Biochemist: The target is PqqD, the pyrroloquinoline quinone biosynthesis peptide chaperone from Acetobacteraceae: MQRALDHARCPAACVYGRSSRPRRLRRSPYTRGLHRVSVSETSVLKFTRGHRLQHDRVRDVWLIQAPEKAFIADPVAAAILRLVDGARPLSAIIDDLAASYQAPRDLIATDVQALLASLLDQKVLGA

The starting design is a 90-residue minibinder: QFYFFEEVKEYILENVKSPKQAETVERLFSEFYRETMENLEVFSRPDGREKTERFFKRMKELFLSNIPEEFHDEIDFFLRIMRLSVRKKQ

Predicted starting complex, target first:
């Protein structure tokens, strides 16, 4: 089965961001250094200026659009970003995801809060 | 390609110290992507929990034994997110 290897040689990510990405967007905000600041479930999140979620209907994928590049959103990132409206608290987003995924709410909350810390650090989202 | 798959892979590739380490990183991420896509339907089924957990445990062991320790927290986070991603209800 060579189809996955073909994607690895010329993945959509090469098209979307490799050659045009600013260096400071390449640092890892995930878990590097001190512990991540926990995002409160009462937080209300919004897209930072110049960022949005877009549906690529031809490929049936969601894209995170940034000022200088776009990324294919992971299913969890897309699910979260589709719920970000600047009005609902994170608790409502987590509740919605718990209805959509086969995992305990506690696990979803922990993983979603970690993912949001990454998106906040990369300035895709703001509070 | 997934957002965190590409971001984590490229972060590690930019920070490894040798071409041999870079080759290992490319190979492991390619293998992970291929096996995830080949098994996506199985992982997403209601009865797919055990197979999903076995696969991700095996992939974590493979990554951690072949990738420098300084990237292990990023690998662990990436794998947890991908594990959740493949378990979306049908």
């Amino acid at each position: 089965m060579q189809r996955a290897l073909d994607h690895a040689r010329c993945p959509a990510a090469c098209v979307y961001g490799r050659s045009s990405r600013p260096r400071r967007l390449r640092r890892s905000p995930y878990t590097r250094g001190l512990h991540r600041v926990s995002v409160s479930e009462t937080s209300v999140l919004k897209f930072t200026r110049g960022h949005r979620l877009q549906h690529d209907r031809v490929r049936d994928v969601w894209l995170i659009q940034a000022p200088e590049k776009a990324f294919i959103a992971d299913p969890v990132a897309a699910a979260i970003l589709r719920l970000v409206d600047g009005a609902r608290p994170l608790s409502a987003i987590i509740d919605d995801l718990a209805a959509s995924y086969q995992a305990p709410r506690d696990l979803i909350a922990t993983d979603v809060q970690a993912l949001l810390a990454s998106l906040l650090d990369q300035k895709v989202l703001g509070a | 390609q997934f957002y965190f798959f590409e971001e984590v892979k490229e972060y590690i590739l930019e920070n490894v110290k040798s071409p041999k380490q870079a080759e290992t990183v490319e190979r492991l991420f390619s293998e992970f992507y291929r096996e995830t896509m080949e098994n996506l339907e199985v992982f997403s089924r209601p009865d797919g929990r055990e197979k999903t957990e076995r696969f991700f445990k095996r992939m974590k062991e493979l990554f951690l034994s072949n990738i420098p320790e300084e990237f292990h927290d990023e690998i662990d986070f990436f794998l947890r997110i991908m594990r959740l991603s493949v378990r979306k209800k049908q």

Where do they meet?

Structural biologist: Binder helix 1 lies against target Tyr30 and Phe71 through Pro75. Helix 4 covers target Asp111, Ala114 and Leu115, and the binder's tail follows target Ala99 through Gln102. All structures and binding effects here are computed, not measured, and may be mistaken.

Biochemist: Binder Gln1 grazes target Ala12, while Glu6 in helix 1 has no steady partner. Does Gln1Ile/Glu6Lys impair binding?

Structural biologist: Yes, predicted binding is impaired, so the start remains the current lead. No reliable pose emerges to explain why.

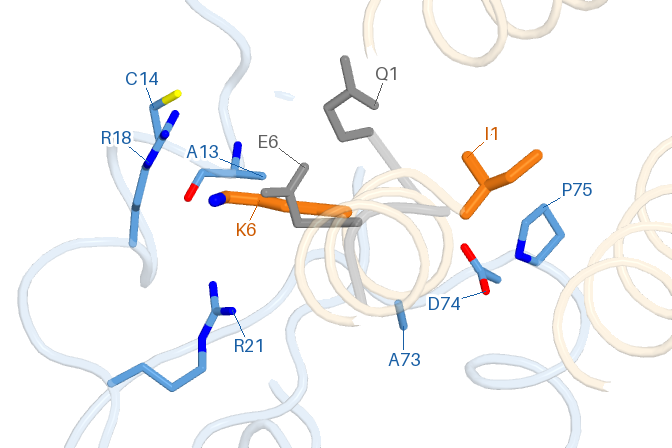
Gln1Ile/Glu6Lys overlaid on the earlier pose near target Ala13, Arg18 and Asp74, with old side chains gray, new ones orange and target residues blue. In every panel, a dashed line is a polar contact in that particular model; the discussion ignores those that don't recur across predictions.

Biochemist: In helix 1, Tyr3 rests on target Phe71 through Asp74, and Phe4 on target Tyr30, Asp74 and Leu115. Is Tyr3Trp/Phe4Ile an improvement or a regression?

Structural biologist: Neither; it is predicted to perform on par and is not kept. The pose shifts and packing narrows, but both backbone hydrogen bonds to target Asp74 survive, which may explain the tolerance.

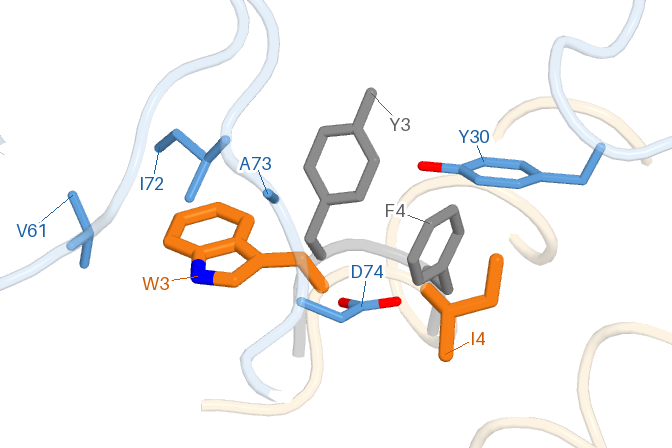
Tyr3Trp/Phe4Ile near target Tyr30, Ile72 and Asp74, with the old binder overlaid on the new pose.

Biochemist: Binder Glu14 forms a salt bridge with target Arg23, and loop residue Arg45 brushes target Gln102. Should Glu14Asp/Arg45Tyr keep, gain or lose binding?

Structural biologist: It is expected to lose binding. The shorter aspartate might miss the salt bridge, but there is no dependable pose, and either substitution could be responsible.

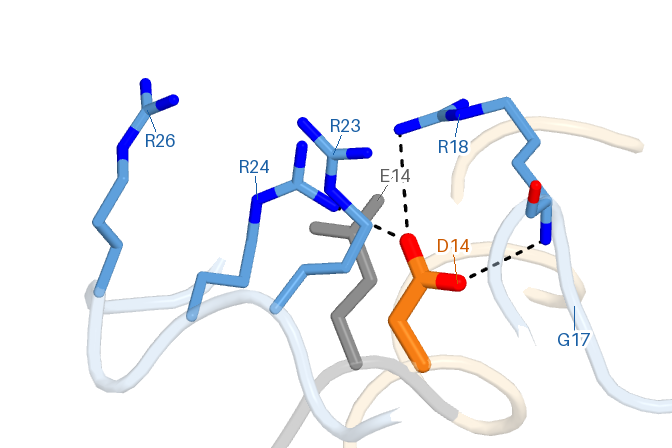
Glu14Asp near target Arg18, Arg23 and Arg24.

Biochemist: Arg80 in helix 4 pairs with target Asp111, while binder Gln1 skims target Ala12. Which binds more tightly, Gln1Ile/Arg80Gln or the current lead?

Structural biologist: The current lead, by prediction. The candidate cannot be placed with confidence. Losing the charge pair is a plausible cost, though Gln1Ile also appears in an earlier losing candidate.

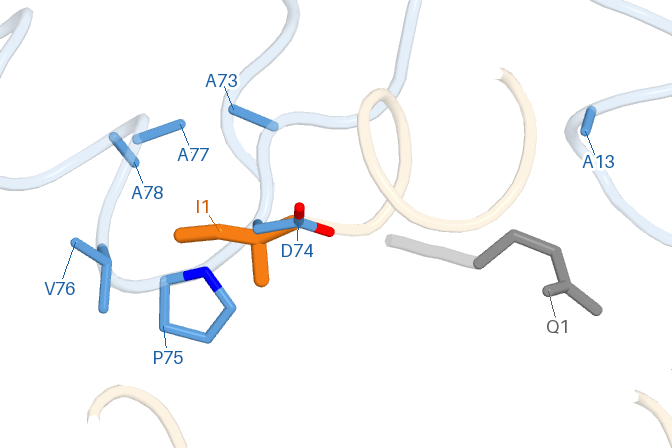
Gln1Ile overlaid on the earlier pose near target Ala13, Asp74 and Pro75.

Biochemist: In helix 4, Ile81 touches target Asp111, and Arg87 packs against target Gln102 with backbone hydrogen bonds. Is Ile81Val/Arg87Met bad news?

Structural biologist: No, it is good news for predicted binding, and becomes the current lead. Val81 only grazes target Val76 and Leu115, while Met87 keeps the backbone pairing and adds target Ala103. In the shifted pose, binder Pro46, Phe77 and Arg83 reach target Gln102, Ser118 and Leu107, respectively. That broader packing may explain the gain, which neither substitution can claim alone.

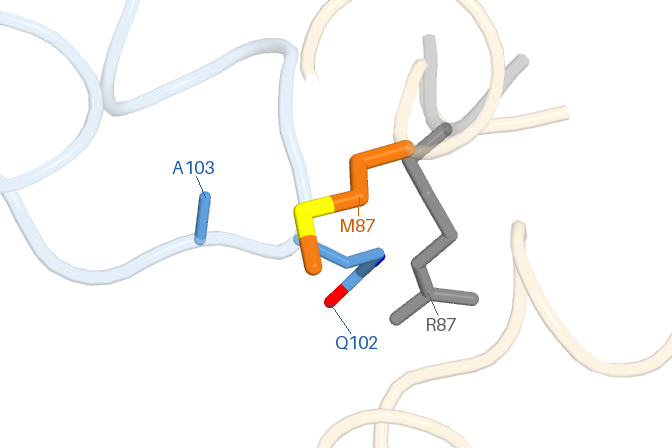
Arg87Met beside target Gln102 and Ala103.

Biochemist: Binder Tyr3 now touches target Ile72 and makes a backbone hydrogen bond to Asp74; binder Ser18, in a loop, has no stable contact. How would Tyr3Arg/Ser18Val fare?

Structural biologist: Far worse than the current lead, the prediction says, with no trustworthy pose. Charged arginine may be a poor replacement for a ring against nonpolar target Ile72.

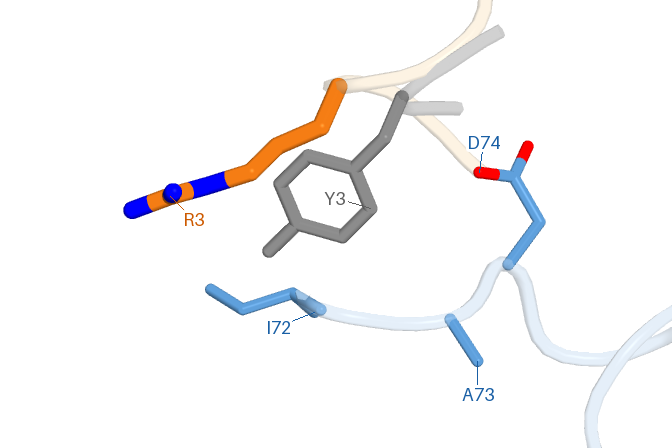
Tyr3Arg overlaid on the earlier pose beside target Ile72, Ala73 and Asp74.

Biochemist: Glu53 in helix 3 lacks a steady partner, while Phe77 in helix 4 contacts target Tyr30, Thr31, Leu34, Ala114, Leu115 and Ser118. Does Glu53Ile/Phe77Tyr impair binding?

Structural biologist: No, predicted binding improves greatly, and both substitutions carry forward. Ile53 meets target Leu107, and Tyr77 hydrogen-bonds to target Asp74 while retaining Leu115. The new nonpolar contact and hydroxyl bond together seem to outweigh the backbone bonds that binder Tyr3 and Phe4 lose as the pose moves.

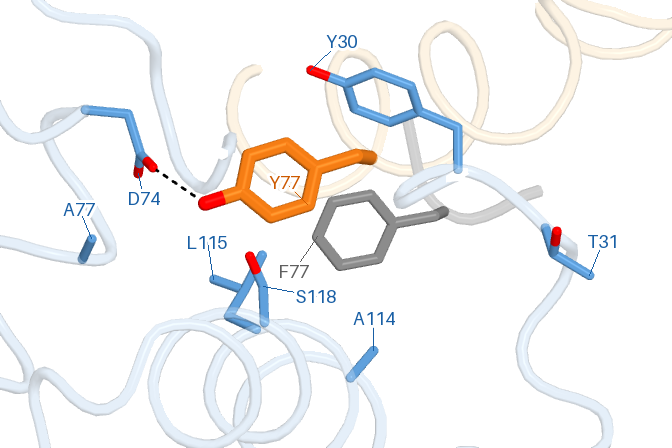
Phe77Tyr among target Tyr30, Asp74 and Leu115.

Biochemist: Binder Val81 now sits against target Asp74, Val76 and Leu115; Lys57 in helix 3 makes no lasting contact. Is Lys57Gln/Val81Ile an improvement or a regression?

Structural biologist: A predicted regression. Ile81 loses target Leu115, and binder Arg80 leaves target Ala114. The larger side chain may nudge helix 4 out of place, although Lys57Gln could contribute.

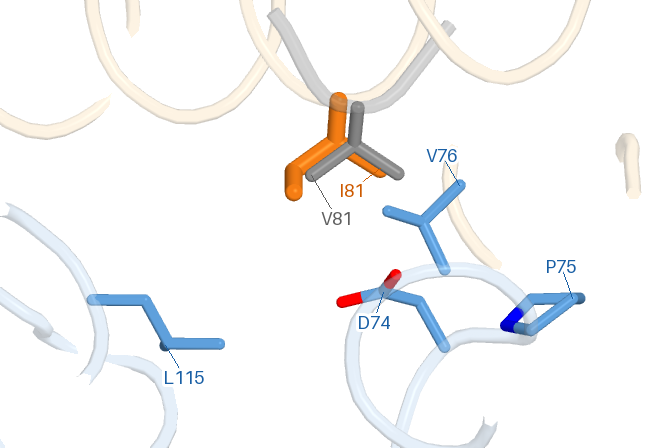
Val81Ile beside target Asp74, Val76 and Leu115.

Biochemist: Binder Tyr77 engages target Asp74 and Leu115, and Met87 engages target Gln102 and Ala103. Should Tyr77Arg/Met87Leu keep, gain or lose binding?

Structural biologist: It is expected to lose binding. Arg77 forms a salt bridge with target Asp74 and still touches Leu115, while binder Leu87 retains only its backbone bond. The charge pair apparently cannot make up for the missing ring and thinner packing.

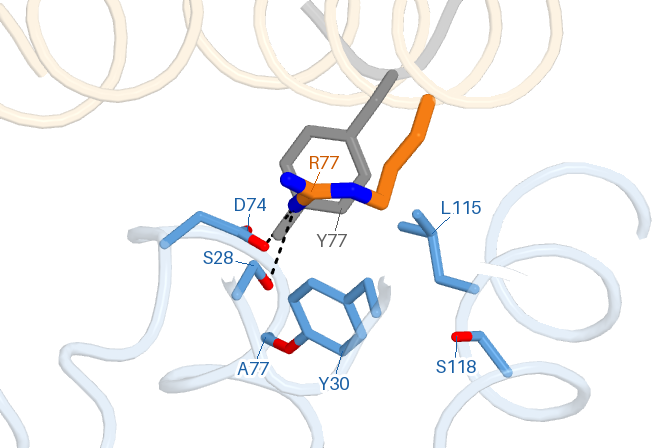
Tyr77Arg near target Tyr30, Asp74 and Leu115.

Biochemist: Binder Tyr3 touches target Ile72. Tail residue Lys89 runs along target Ala99 through Gln102, hydrogen-bonding to the backbone. Which binds more tightly, Tyr3Asp/Lys89Gln or the current lead?

Structural biologist: The current lead, by a wide predicted margin. Asp3 has no stable contact, and Gln89 touches only target Gln102, suggesting that both ends of the interface loosen.

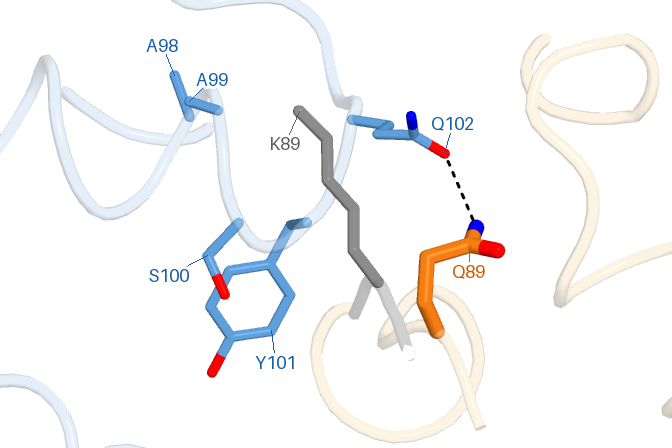
Lys89Gln alongside target Ala98 through Gln102.

Biochemist: Leu13 in helix 1 has no steady partner, Arg49 in helix 3 bonds to target Gln102's backbone and touches Pro104, and binder Tyr77 holds target Asp74 and Leu115. Is Leu13Ser/Arg49Ala/Tyr77Trp bad news?

Structural biologist: No, the prediction is good news, and this candidate becomes the current lead. Ser13 stays unengaged, and Ala49 keeps target Pro104. Trp77 hydrogen-bonds to target Asp74 while spanning Tyr30, Asp111 and Leu115. Its indole offers both a donor and a broad face, plausibly helping, though its effect is not isolated.

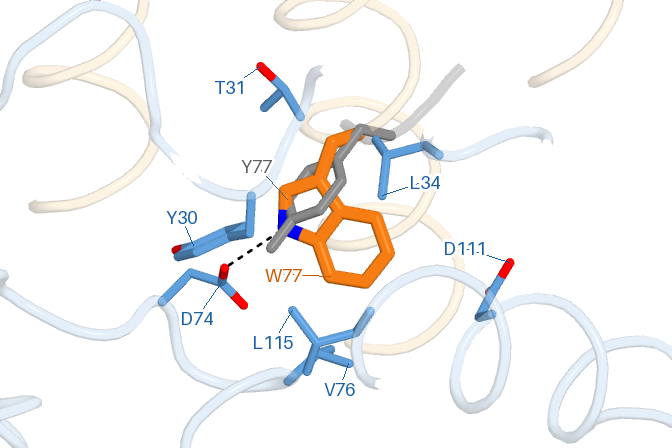
Tyr77Trp among target Tyr30, Asp74, Asp111 and Leu115.

Biochemist: Alongside those Trp77 contacts, binder Arg45 brushes target Gln102, and Ile53 meets target Leu107. How would Arg45Thr/Ile53Leu/Trp77Ser fare?

Structural biologist: It is predicted to fare far worse. Thr45 and Leu53 preserve their predecessors' contacts, but little Ser77 holds nothing steadily, so losing the indole is the likeliest cause.

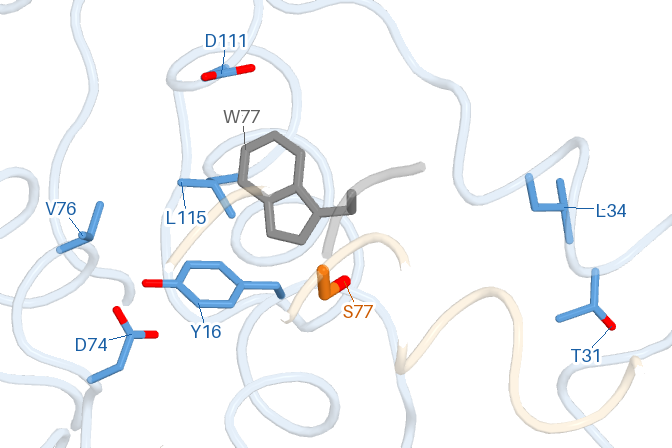
Trp77Ser near target Asp74, Asp111 and Leu115.

Biochemist: In helix 4, Phe71 makes no regular contact, while Arg83 lies on target Leu107 and forms a salt bridge with Asp111. Does Phe71Ile/Arg83Ala impair binding?

Structural biologist: Yes, modelled binding is severely impaired. Ala83 reaches neither partner, and binder Trp77 slips off target Tyr30, Asp111 and Leu115. The arginine may hold the helix in register, though Phe71Ile might also disturb the binder's fold.

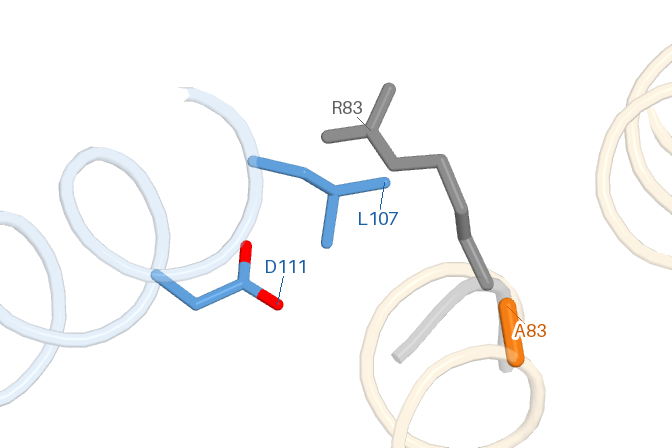
Arg83Ala beside target Leu107 and Asp111.

Biochemist: Tyr11 in helix 1 leans on target Arg27, and Trp77 contacts target Tyr30, Asp74, Asp111 and Leu115. Is Tyr11Phe/Trp77Arg an improvement or a regression?

Structural biologist: A large predicted regression. Phe11 merely skims target Arg18. Arg77 pairs with target Asp74 and touches Val15 and Leu115, but gives up Tyr30 and Asp111. Again, charge seems a poor trade for aromatic surface.

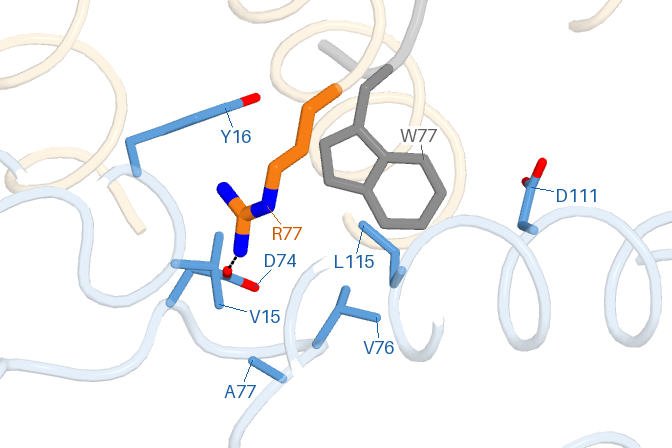
Trp77Arg near target Val15, Asp74 and Leu115.

Biochemist: Binder Phe4 covers target Asp74 and Pro75. In helix 4, Asp76 lacks a steady partner, and Leu84 nestles among target Val76, Tyr101 and Asp111. Should Phe4Arg/Asp76Ala/Leu84Ala keep, gain or lose binding?

Structural biologist: It is expected to lose a great deal. Arg4 moves to target Cys14, and Ala84 retains only target Val76. Removing hydrophobic packing in both helices probably accounts for it.

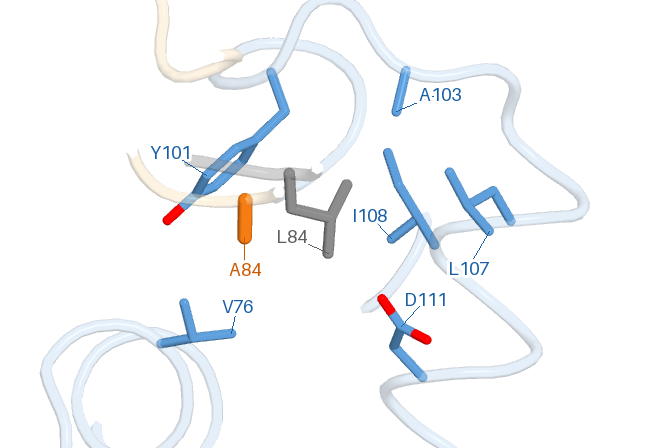
Leu84Ala among target Val76, Tyr101 and Asp111.

Biochemist: Ser44 in helix 2 grazes target Gln102, and Glu74 in helix 4 lightly meets target Arg27, Ser28 and Thr31. Which binds more tightly, Ser44Ala/Glu74His or the current lead?

Structural biologist: The current lead, as computed. Ala44 still grazes its partner, His74 has no lasting contact, and binder Pro46 leaves target Gln102. These small changes do not clearly explain the loss.

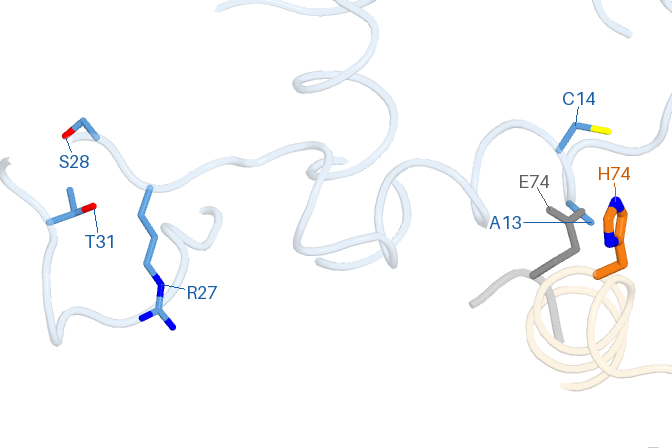
Glu74His near target Arg27, Ser28 and Thr31.

Biochemist: Which design ranks best overall?

Structural biologist: The one carrying Leu13Ser/Arg49Ala/Glu53Ile/Phe77Trp/Ile81Val/Arg87Met, which has a confidently modelled interface and is predicted to bind far better than the start: QFYFFEEVKEYISENVKSPKQAETVERLFSEFYRETMENLEVFSRPDGAEKTIRFFKRMKELFLSNIPEEFHDEIDWFLRVMRLSVMKKQ

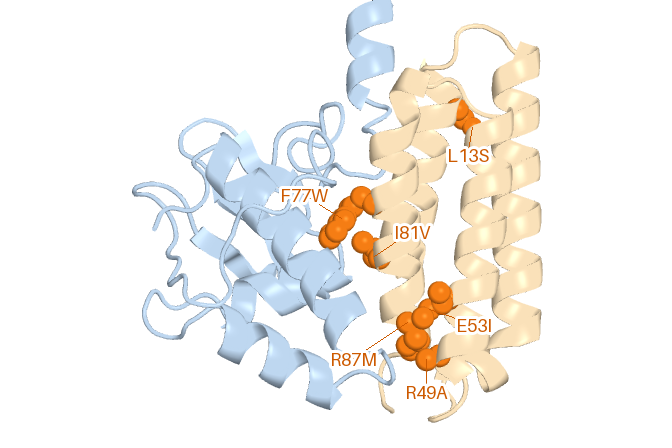
The final complex, with the target pale blue, the binder pale orange and side chains that differ from the start as orange spheres.

Biochemist: What does this target want from a binder?

Structural biologist: The predictions favor a large aromatic hydrogen-bond donor at binder position 77, with tryptophan covering target Tyr30 and Leu115 while bonding to Asp74. Along the same helix, they favor arginines at 80 and 83 facing target Asp111, compact valine at 81, leucine at 84 and methionine at 87. Nonpolar Ile53 meets target Leu107, hydrophobic residues at binder positions 3 and 4 hold one end of the interface, and Lys89 holds the other through the target's backbone.

They disfavor serine or arginine at 77, charges at 3 or 4, and alanine at 83 or 84. Because every candidate combines substitutions, each preference remains an inference.